User: The target is a bacterial transcriptional regulator: MNAFAALADPTRLRIVEMLAAGERGAGEIAGEFAMSGPAVSQHLKVLREAGLITVRPEAQRRIYTLDRKGFDAMDEWLRRIRRFWGGRLDELERQLRAAPPPTDTGPTDTGETP
The starting design is a 72-residue minibinder: SFRKWLLELFIFYLKEAAMLMSKGGGDNPELAKALKEFLSKPYKNDEERYEKASELIEKYPKDLEEIFKKLQ

Structure prediction before any mutation:
Amino acid sequence: MNAFAALADPTRLRIVEMLAAGERGAGEIAGEFAMSGPAVSQHLKVLREAGLITVRPEAQRRIYTLDRKGFDAMDEWLRRIRRFWGGRLDELERQLRAAPPPTDTGPTDTGETP
Amino acid sequence: SFRKWLLELFIFYLKEAAMLMSKGGGDNPELAKALKEFLSKPYKNDEERYEKASELIEKYPKDLEEIFKKLQ
Repeated sequence: MNAFAALADPTRLRIVEMLAAGERGAGEIAGEFAMSGPAVSQHLKVLREAGLITVRPEAQRRIYTLDRKGFDAMDEWLRRIRRFWGGRLDELERQLRAAPPPTDTGPTDTGETP
Repeated sequence: SFRKWLLELFIFYLKEAAMLMSKGGGDNPELAKALKEFLSKPYKNDEERYEKASELIEKYPKDLEEIFKKLQ
């Protein structure tokens, strides 16, 4: 499963945010979400296989941390796509909105590049 | 911030997928319709847009991966 799908799940996003604040053992993660051990293990497996976290043994615990490789790869991809797609993405949005648009729009971030 | 980065990441991922599908990528007409609706629909705020983007990615992970693999 790729990193985009791994991060799309709200539980896995919260696990990543927790690990961004500091490393954690599996029991700490399970306690925070009130989930069973197998449920936590499945989420951690998905994140590990996507290259977003790593695990190391520490005494009788397994300690999880963020893995920069997966995040760096996604960030490099985003920089390429943003640079490559600048005005073209605006045109694609216009083409996809050719059907009558809704009349009420909230604030939007179109993702225009800096 | 990480949340803003992730929102931008997901939006561009879906925009690129829609572009690749328009060039003949992928065989899932339901995904094609969902991408068109997502990209054309106004959203109240970035959080609502993020929630819809993440739902699409979670619902069609293999189809999206296939689109990128076949055309890249």
How does it sit?

Advisor: Mostly through its first helix. The binder's Phe2, Trp5, Leu6, Leu9, Phe10, Phe12 and Tyr13 cover a hydrophobic target surface that includes Phe4, Leu7, Leu13, Phe71, Met74, Trp77 and Leu78. Around them, binder Arg3 pairs with target Glu17, Glu8 with target Arg82, and both Lys15 and Arg49 with target Glu93. The third helix also rests against the target's Ala8. All structures and binding effects here are a model's predictions, not measurements.

User: Taking this as the working design, do the binder replacements Glu8Arg and Ala18Pro strengthen or weaken the complex?

Advisor: They are predicted to weaken it greatly, leaving no reliable placement. Glu8 pairs with target Arg82, which arginine would presumably repel. Ala18 has no steady target contact, but proline could disrupt the first helix. Either might be responsible.

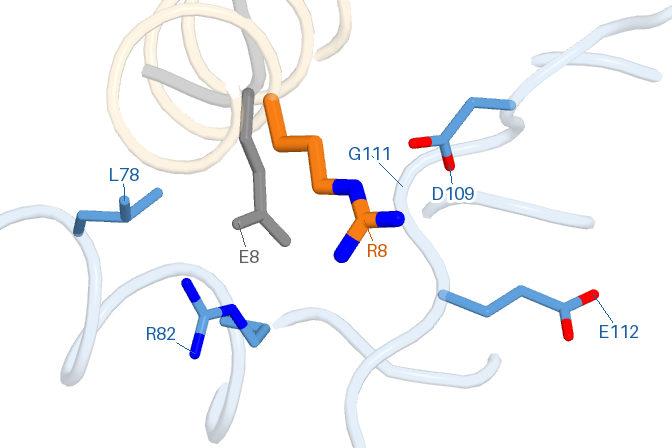
Glu8Arg, overlaid on the earlier pose near target Leu78 and Arg82, with the old side chain gray, the new one orange and target residues blue. Throughout, dashed lines are the polar contacts of just the one model drawn; only those that persist from model to model count as bonds in the text.

User: Is binding lost with Glu16Phe and Ser40Glu?

Advisor: Yes, predicted binding declines sharply, and the pose becomes uncertain. Glu16 lies against target Trp77 and Ile81 and hydrogen-bonds to Trp85, a bond phenylalanine cannot make. Ser40, in the second helix, only grazes target Leu96. Their effects can't be separated.

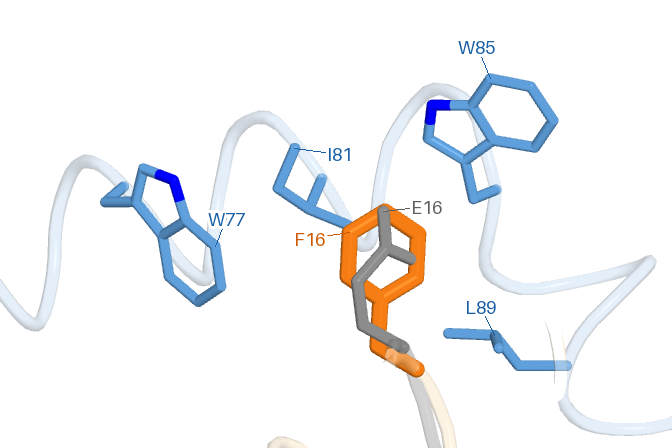
Glu16Phe with target Trp77, Ile81, Trp85 and Leu89.

User: What's Leu9Tyr likely to do to binding?

Advisor: Likely diminish it greatly, with no dependable pose. Leu9 nestles among target Phe4, Met74 and Trp77. That nonpolar pocket probably has little room for a longer, rigid ring and its hydroxyl.

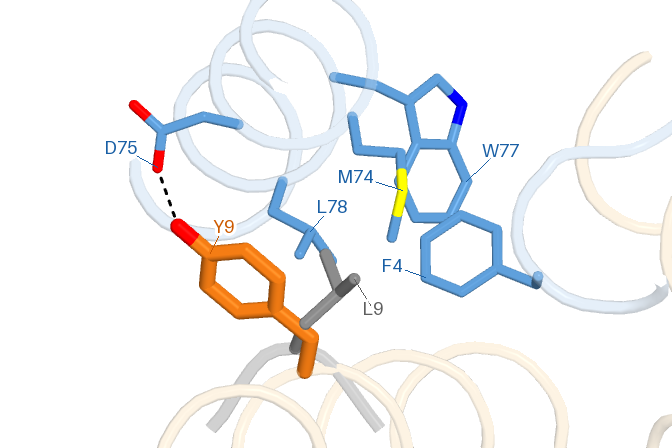
Leu9Tyr with target Phe4, Met74, Trp77 and Leu78.

User: What's the likely effect of Arg3Phe with Glu8Pro?

Advisor: Likely a large loss in binding, and the model can't settle on a placement. The pair removes the salt bridges to target Glu17 and Arg82, and proline may also distort the main binding helix. Neither replacement can be singled out.

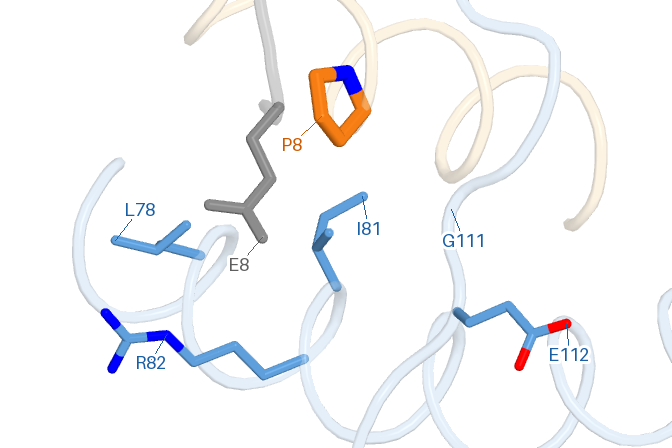
Glu8Pro with target Leu78, Ile81 and Arg82.

User: Do Leu9Tyr and Arg49Lys together strengthen or weaken the complex?

Advisor: They weaken it severely in the prediction, again without a trustworthy pose. Lysine keeps the charge that Arg49, in the third helix, offers target Glu93. Leu9Tyr does comparable damage alone, so it could account for the whole loss.

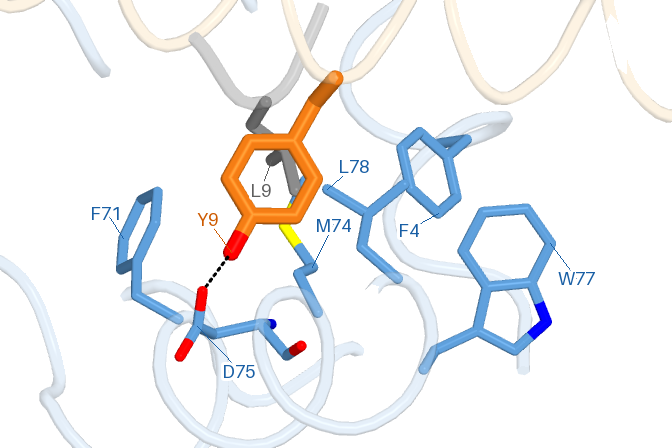
Leu9Tyr in the double mutant, with target Phe4, Phe71, Met74 and Trp77.

User: Is binding lost with Phe2Trp?

Advisor: Yes, it's expected to fall steeply, with no clear docking position. Phe2, at the start of the first helix, fits against target Leu13, Val16, Glu17 and Phe71. Tryptophan is also aromatic, but its double ring may be too broad for that space.

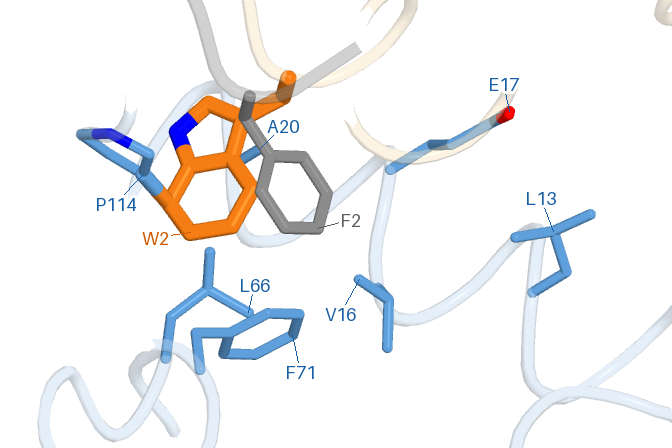
Phe2Trp with target Leu13, Val16, Glu17 and Phe71.

User: What are Asn45Met and Ile57Arg likely to do to binding?

Advisor: Likely nothing much, so neither is kept. Position 45, in a loop, has no steady target contact either way. Ile57, in the third helix, touches target Phe4, Ala5 and Ala8, whereas arginine lies along Ala8, Pro10 and Leu13 and hydrogen-bonds to Leu7's backbone. The pose shifts: binder Tyr50 gains a hydrogen bond to target Glu17, while binder Phe2 leaves Leu13 and Glu17 for Ala20. Gains and losses appear to cancel.

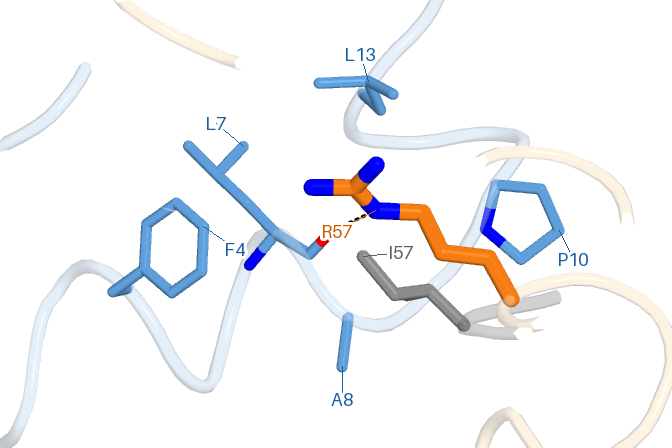
Ile57Arg near target Leu7, Ala8, Pro10 and Leu13, with the old binder overlaid on the new pose.

User: What's the likely effect of Ala18Gln?

Advisor: Likely a major loss in binding, with the placement in doubt. Ala18 has no steady target contact to lose, so the contacts don't explain it. Perhaps a polar amide is poorly suited to the neighborhood of target Leu92 and Leu96.

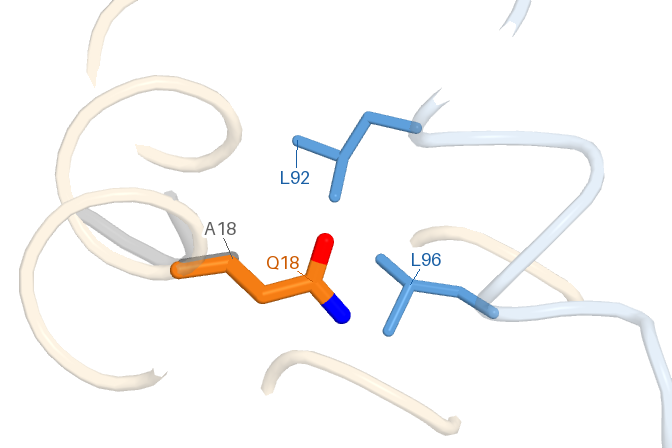
Ala18Gln, overlaid on the earlier pose near target Leu92 and Leu96.

User: Does Glu8Asp strengthen or weaken the complex?

Advisor: It's predicted to weaken it greatly. Glu8 lies across target Leu78 and forms a salt bridge with Arg82, while aspartate only brushes Arg82. Binder Glu58 also loses touch with target Asp9. The charge is unchanged, so the shorter reach or aspartate's poorer fit in helices may be the cause.

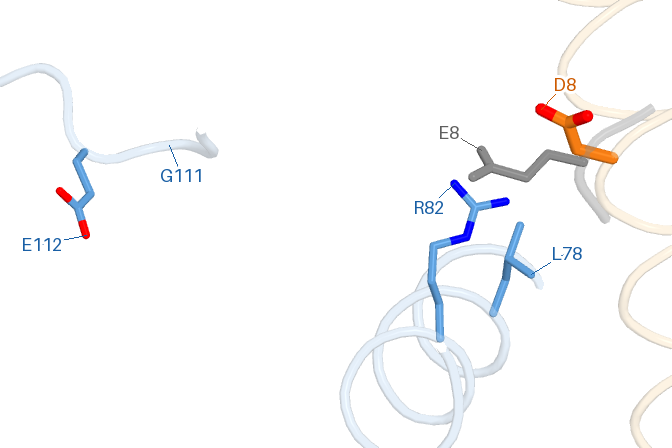
Glu8Asp with target Leu78 and Arg82.

User: Is binding lost with Glu16His?

Advisor: Yes, predicted binding declines. Histidine keeps the contacts with target Trp77 and Ile81 and the hydrogen bond to Trp85, and also leans on that ring. Binder Met19 and Leu20 gain contacts, but binder Leu6 loses target Leu13 and Glu8 loses target Leu78. A ring here may unsettle the rest of the helix.

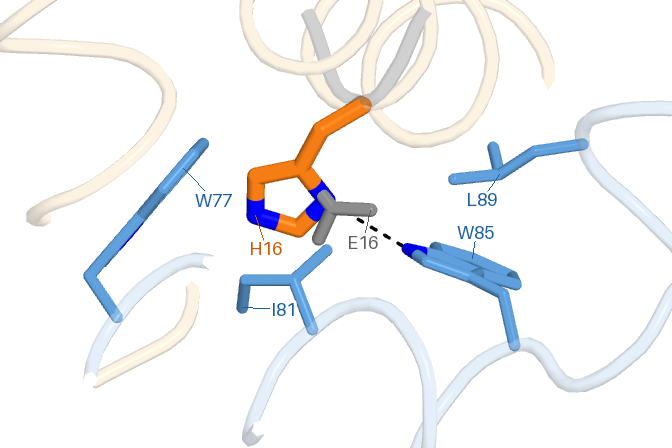
Glu16His with target Trp77, Ile81, Trp85 and Leu89.

User: What are Trp5Tyr and Phe12Trp likely to do to binding?

Advisor: Likely diminish it drastically, leaving the pose unresolved. Trp5 covers target Phe71 and Met74 and hydrogen-bonds to Asp75. Phe12 is surrounded by target Trp77, Leu78, Ile81, Arg82 and Leu89. Reshaping the first ring or enlarging the second could spoil a close fit.

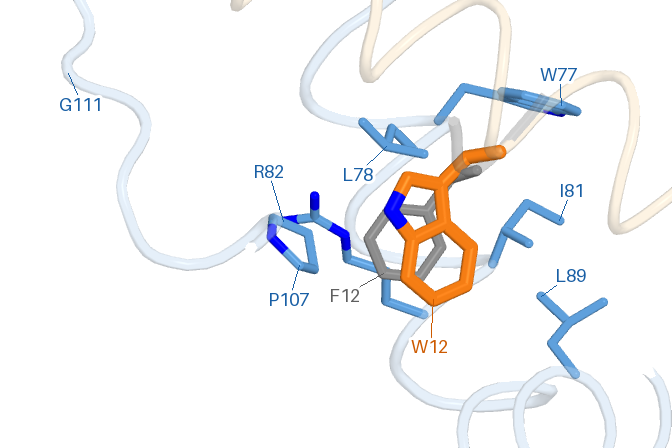
Phe12Trp with target Trp77, Leu78, Ile81, Arg82 and Leu89.

User: What's the likely effect of Phe2Gly with Phe12Tyr?

Advisor: Likely a loss in binding. Glycine gives up all of Phe2's contacts, including target Leu13 and Phe71. Tyr12 stays in much the same pocket, trading target Leu89 for Trp85. The missing ring is a plausible cause, though this mutant doesn't isolate it.

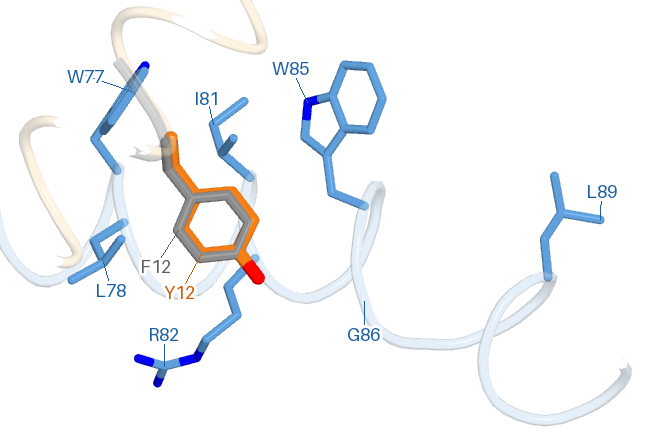
Phe12Tyr with target Trp77, Leu78, Ile81, Arg82 and Trp85.

User: Does Tyr50Asn strengthen or weaken the complex?

Advisor: It does neither in the prediction, and isn't kept. Tyr50, in the third helix, touches target Leu13, and asparagine makes no lasting contact. That contact seems dispensable, perhaps because the first helix already covers Leu13.

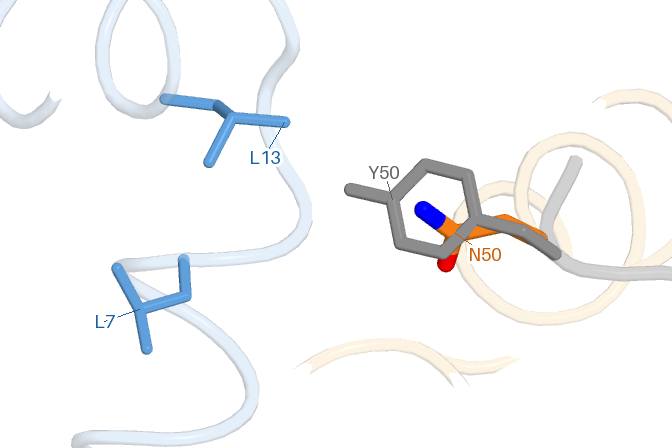
Tyr50Asn with target Leu7 and Leu13.

User: Is binding lost with Trp5Leu?

Advisor: Yes, modelled binding drops heavily, and no convincing pose emerges. Leucine is hydrophobic, but it offers less surface to target Phe71 and Met74 and cannot hydrogen-bond to Asp75. The site probably needs tryptophan's breadth, its ring NH, or both.

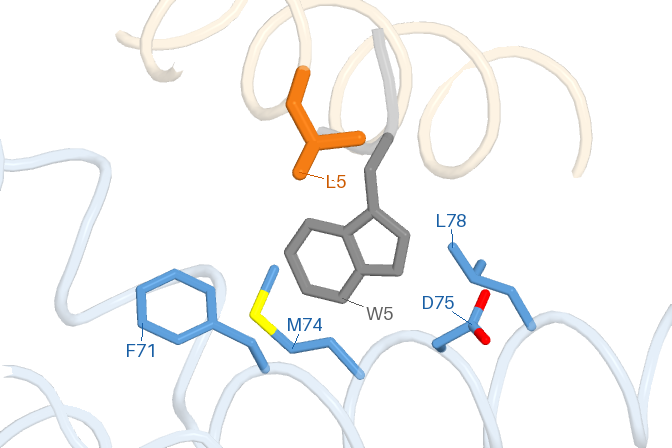
Trp5Leu with target Phe71, Met74, Asp75 and Leu78.

User: What are Glu8Ala and Phe10Trp likely to do to binding?

Advisor: Likely diminish it greatly, with the placement uncertain. Alanine can't match Glu8's reach to target Leu78 and Arg82, and tryptophan adds bulk where Phe10 meets target Phe4, Leu7 and Ala8. This mutant alone can't tell those effects apart.

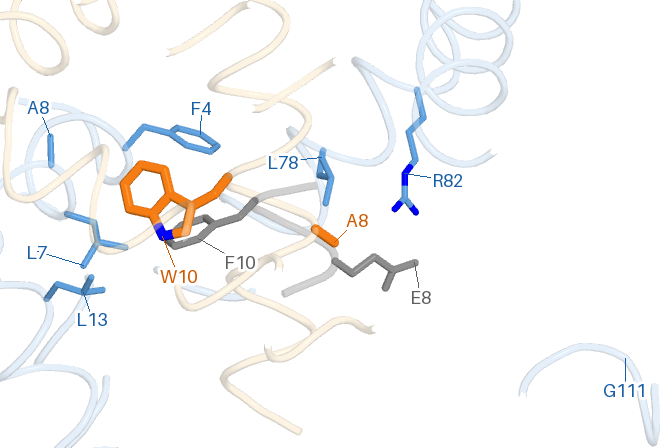
Phe10Trp and Glu8Ala with target Phe4, Leu7, Ala8, Leu78 and Arg82.

User: What's the likely effect of Glu8Gln?

Advisor: Likely no real change, so Glu8 stays. Glutamine loses the salt bridge to target Arg82 and only skims Leu78, while binder Trp5 gains contact with Leu78. The salt bridge therefore looks expendable. Set beside the aspartate result, this suggests that length and helix compatibility matter more here than negative charge.

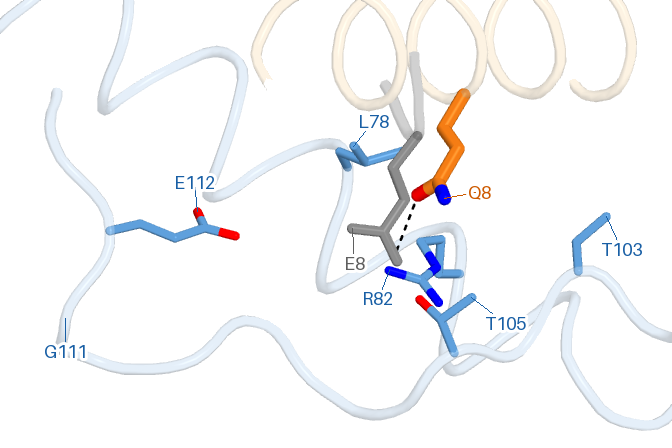
Glu8Gln with target Leu78 and Arg82.

User: Does Phe10Trp alone strengthen or weaken the complex?

Advisor: It's predicted to weaken it greatly, with no secure pose. The space by target Phe4, Leu7 and Ala8 probably fits phenylalanine but nothing as large as tryptophan. That could explain the earlier double mutant too, leaving Glu8Ala's own effect unknown.

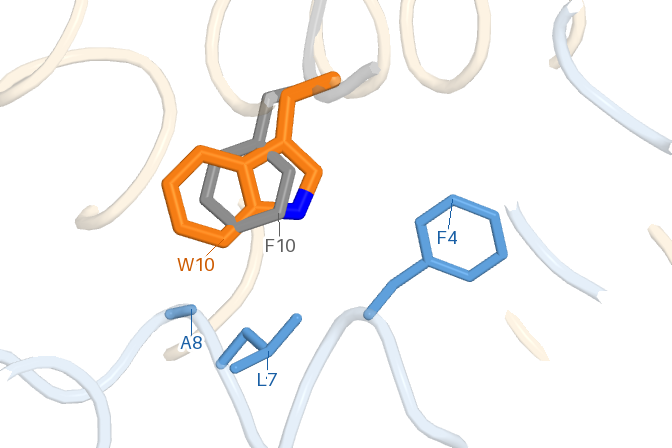
Phe10Trp, overlaid on the earlier pose near target Phe4, Leu7 and Ala8.

User: Is binding lost with Ala18Leu?

Advisor: No, the prediction is a gain, and this mutant becomes the working design. Where alanine has no steady contact, leucine reaches target Leu96, and neighboring binder Met19 picks up target Leu92. This seems to extend the hydrophobic interface. Since glutamine does so poorly here, nonpolar character probably counts for more than added size.

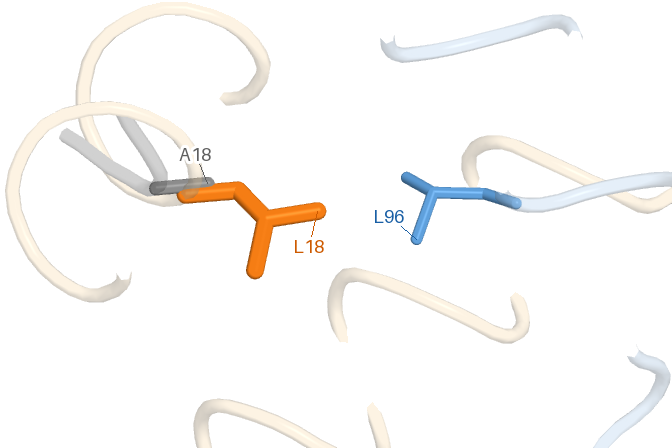
Ala18Leu with target Leu96.

User: With Leu18 in place, what are Lys15Ala and Leu39Phe likely to do to binding?

Advisor: Likely enhance it, and both are carried forward. In the working design, Lys15 touches target Leu89 and forms salt bridges with Asp90 and Glu93; alanine gives these up and meets Trp85. In the second helix, Leu39 touches target Leu96, whereas phenylalanine lies against Leu89 and Glu93. Binder Arg49 regains its pairing with Glu93, and Met19 moves from target Leu92 to Phe84. The ring may fill space the lysine vacates, but neither replacement can take sole credit.

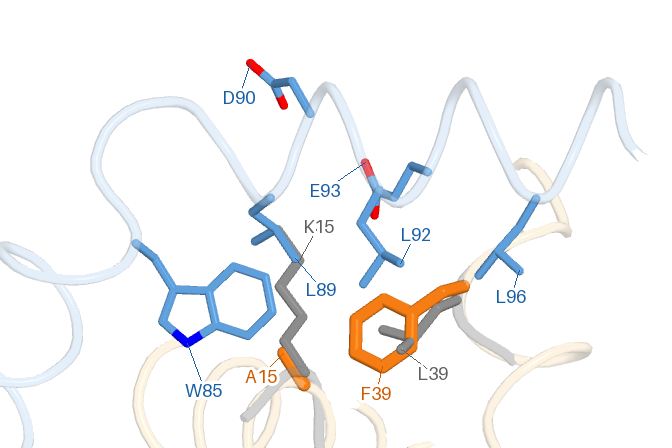
Leu39Phe and Lys15Ala with target Trp85, Leu89, Asp90, Glu93 and Leu96.

User: Which design is best overall?

Advisor: The one carrying Lys15Ala, Ala18Leu and Leu39Phe: SFRKWLLELFIFYLAEALMLMSKGGGDNPELAKALKEFFSKPYKNDEERYEKASELIEKYPKDLEEIFKKLQ

It's predicted to bind far better than the start, with a confidently modelled interface. Leu18 now rests on target Leu92, while binder Lys36 and Ser40 meet target Leu96, and Ser40 makes a backbone hydrogen bond with target Arg97.

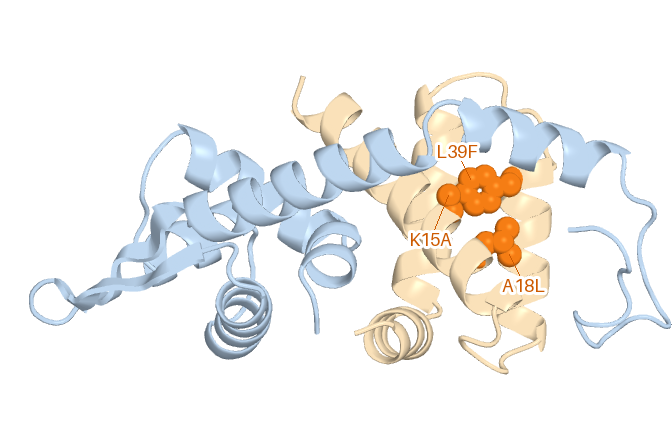
The whole final complex, with the target pale blue, the binder pale orange and the side chains that differ from the start as orange spheres.

User: What does this target want from a binder?

Advisor: The predictions favor a helix with closely fitted hydrophobic side chains: Phe2 by target Leu13 and Phe71, Trp5 over target Met74 and bonded to Asp75, Leu9 between target Phe4 and Trp77, and Phe10 by target Leu7 and Ala8. Phe12 fills the pocket by target Leu78 and Ile81, though it is never replaced alone.

Among the binder's polar positions, they favor glutamate or glutamine at 8, and glutamate over histidine at 16, facing target Trp85. The third helix looks more tolerant, at least at 50 and 57. The predicted gains come along the target's stretch from Trp85 to Leu96, with leucine at binder position 18 and the combination of a small residue at 15 and an aromatic one at 39.

They disfavor larger rings at 2, 9 and 10, leucine at 5, aspartate at 8 and glutamine at 18. Proline in the first helix also looks risky, although it appears only in double mutants.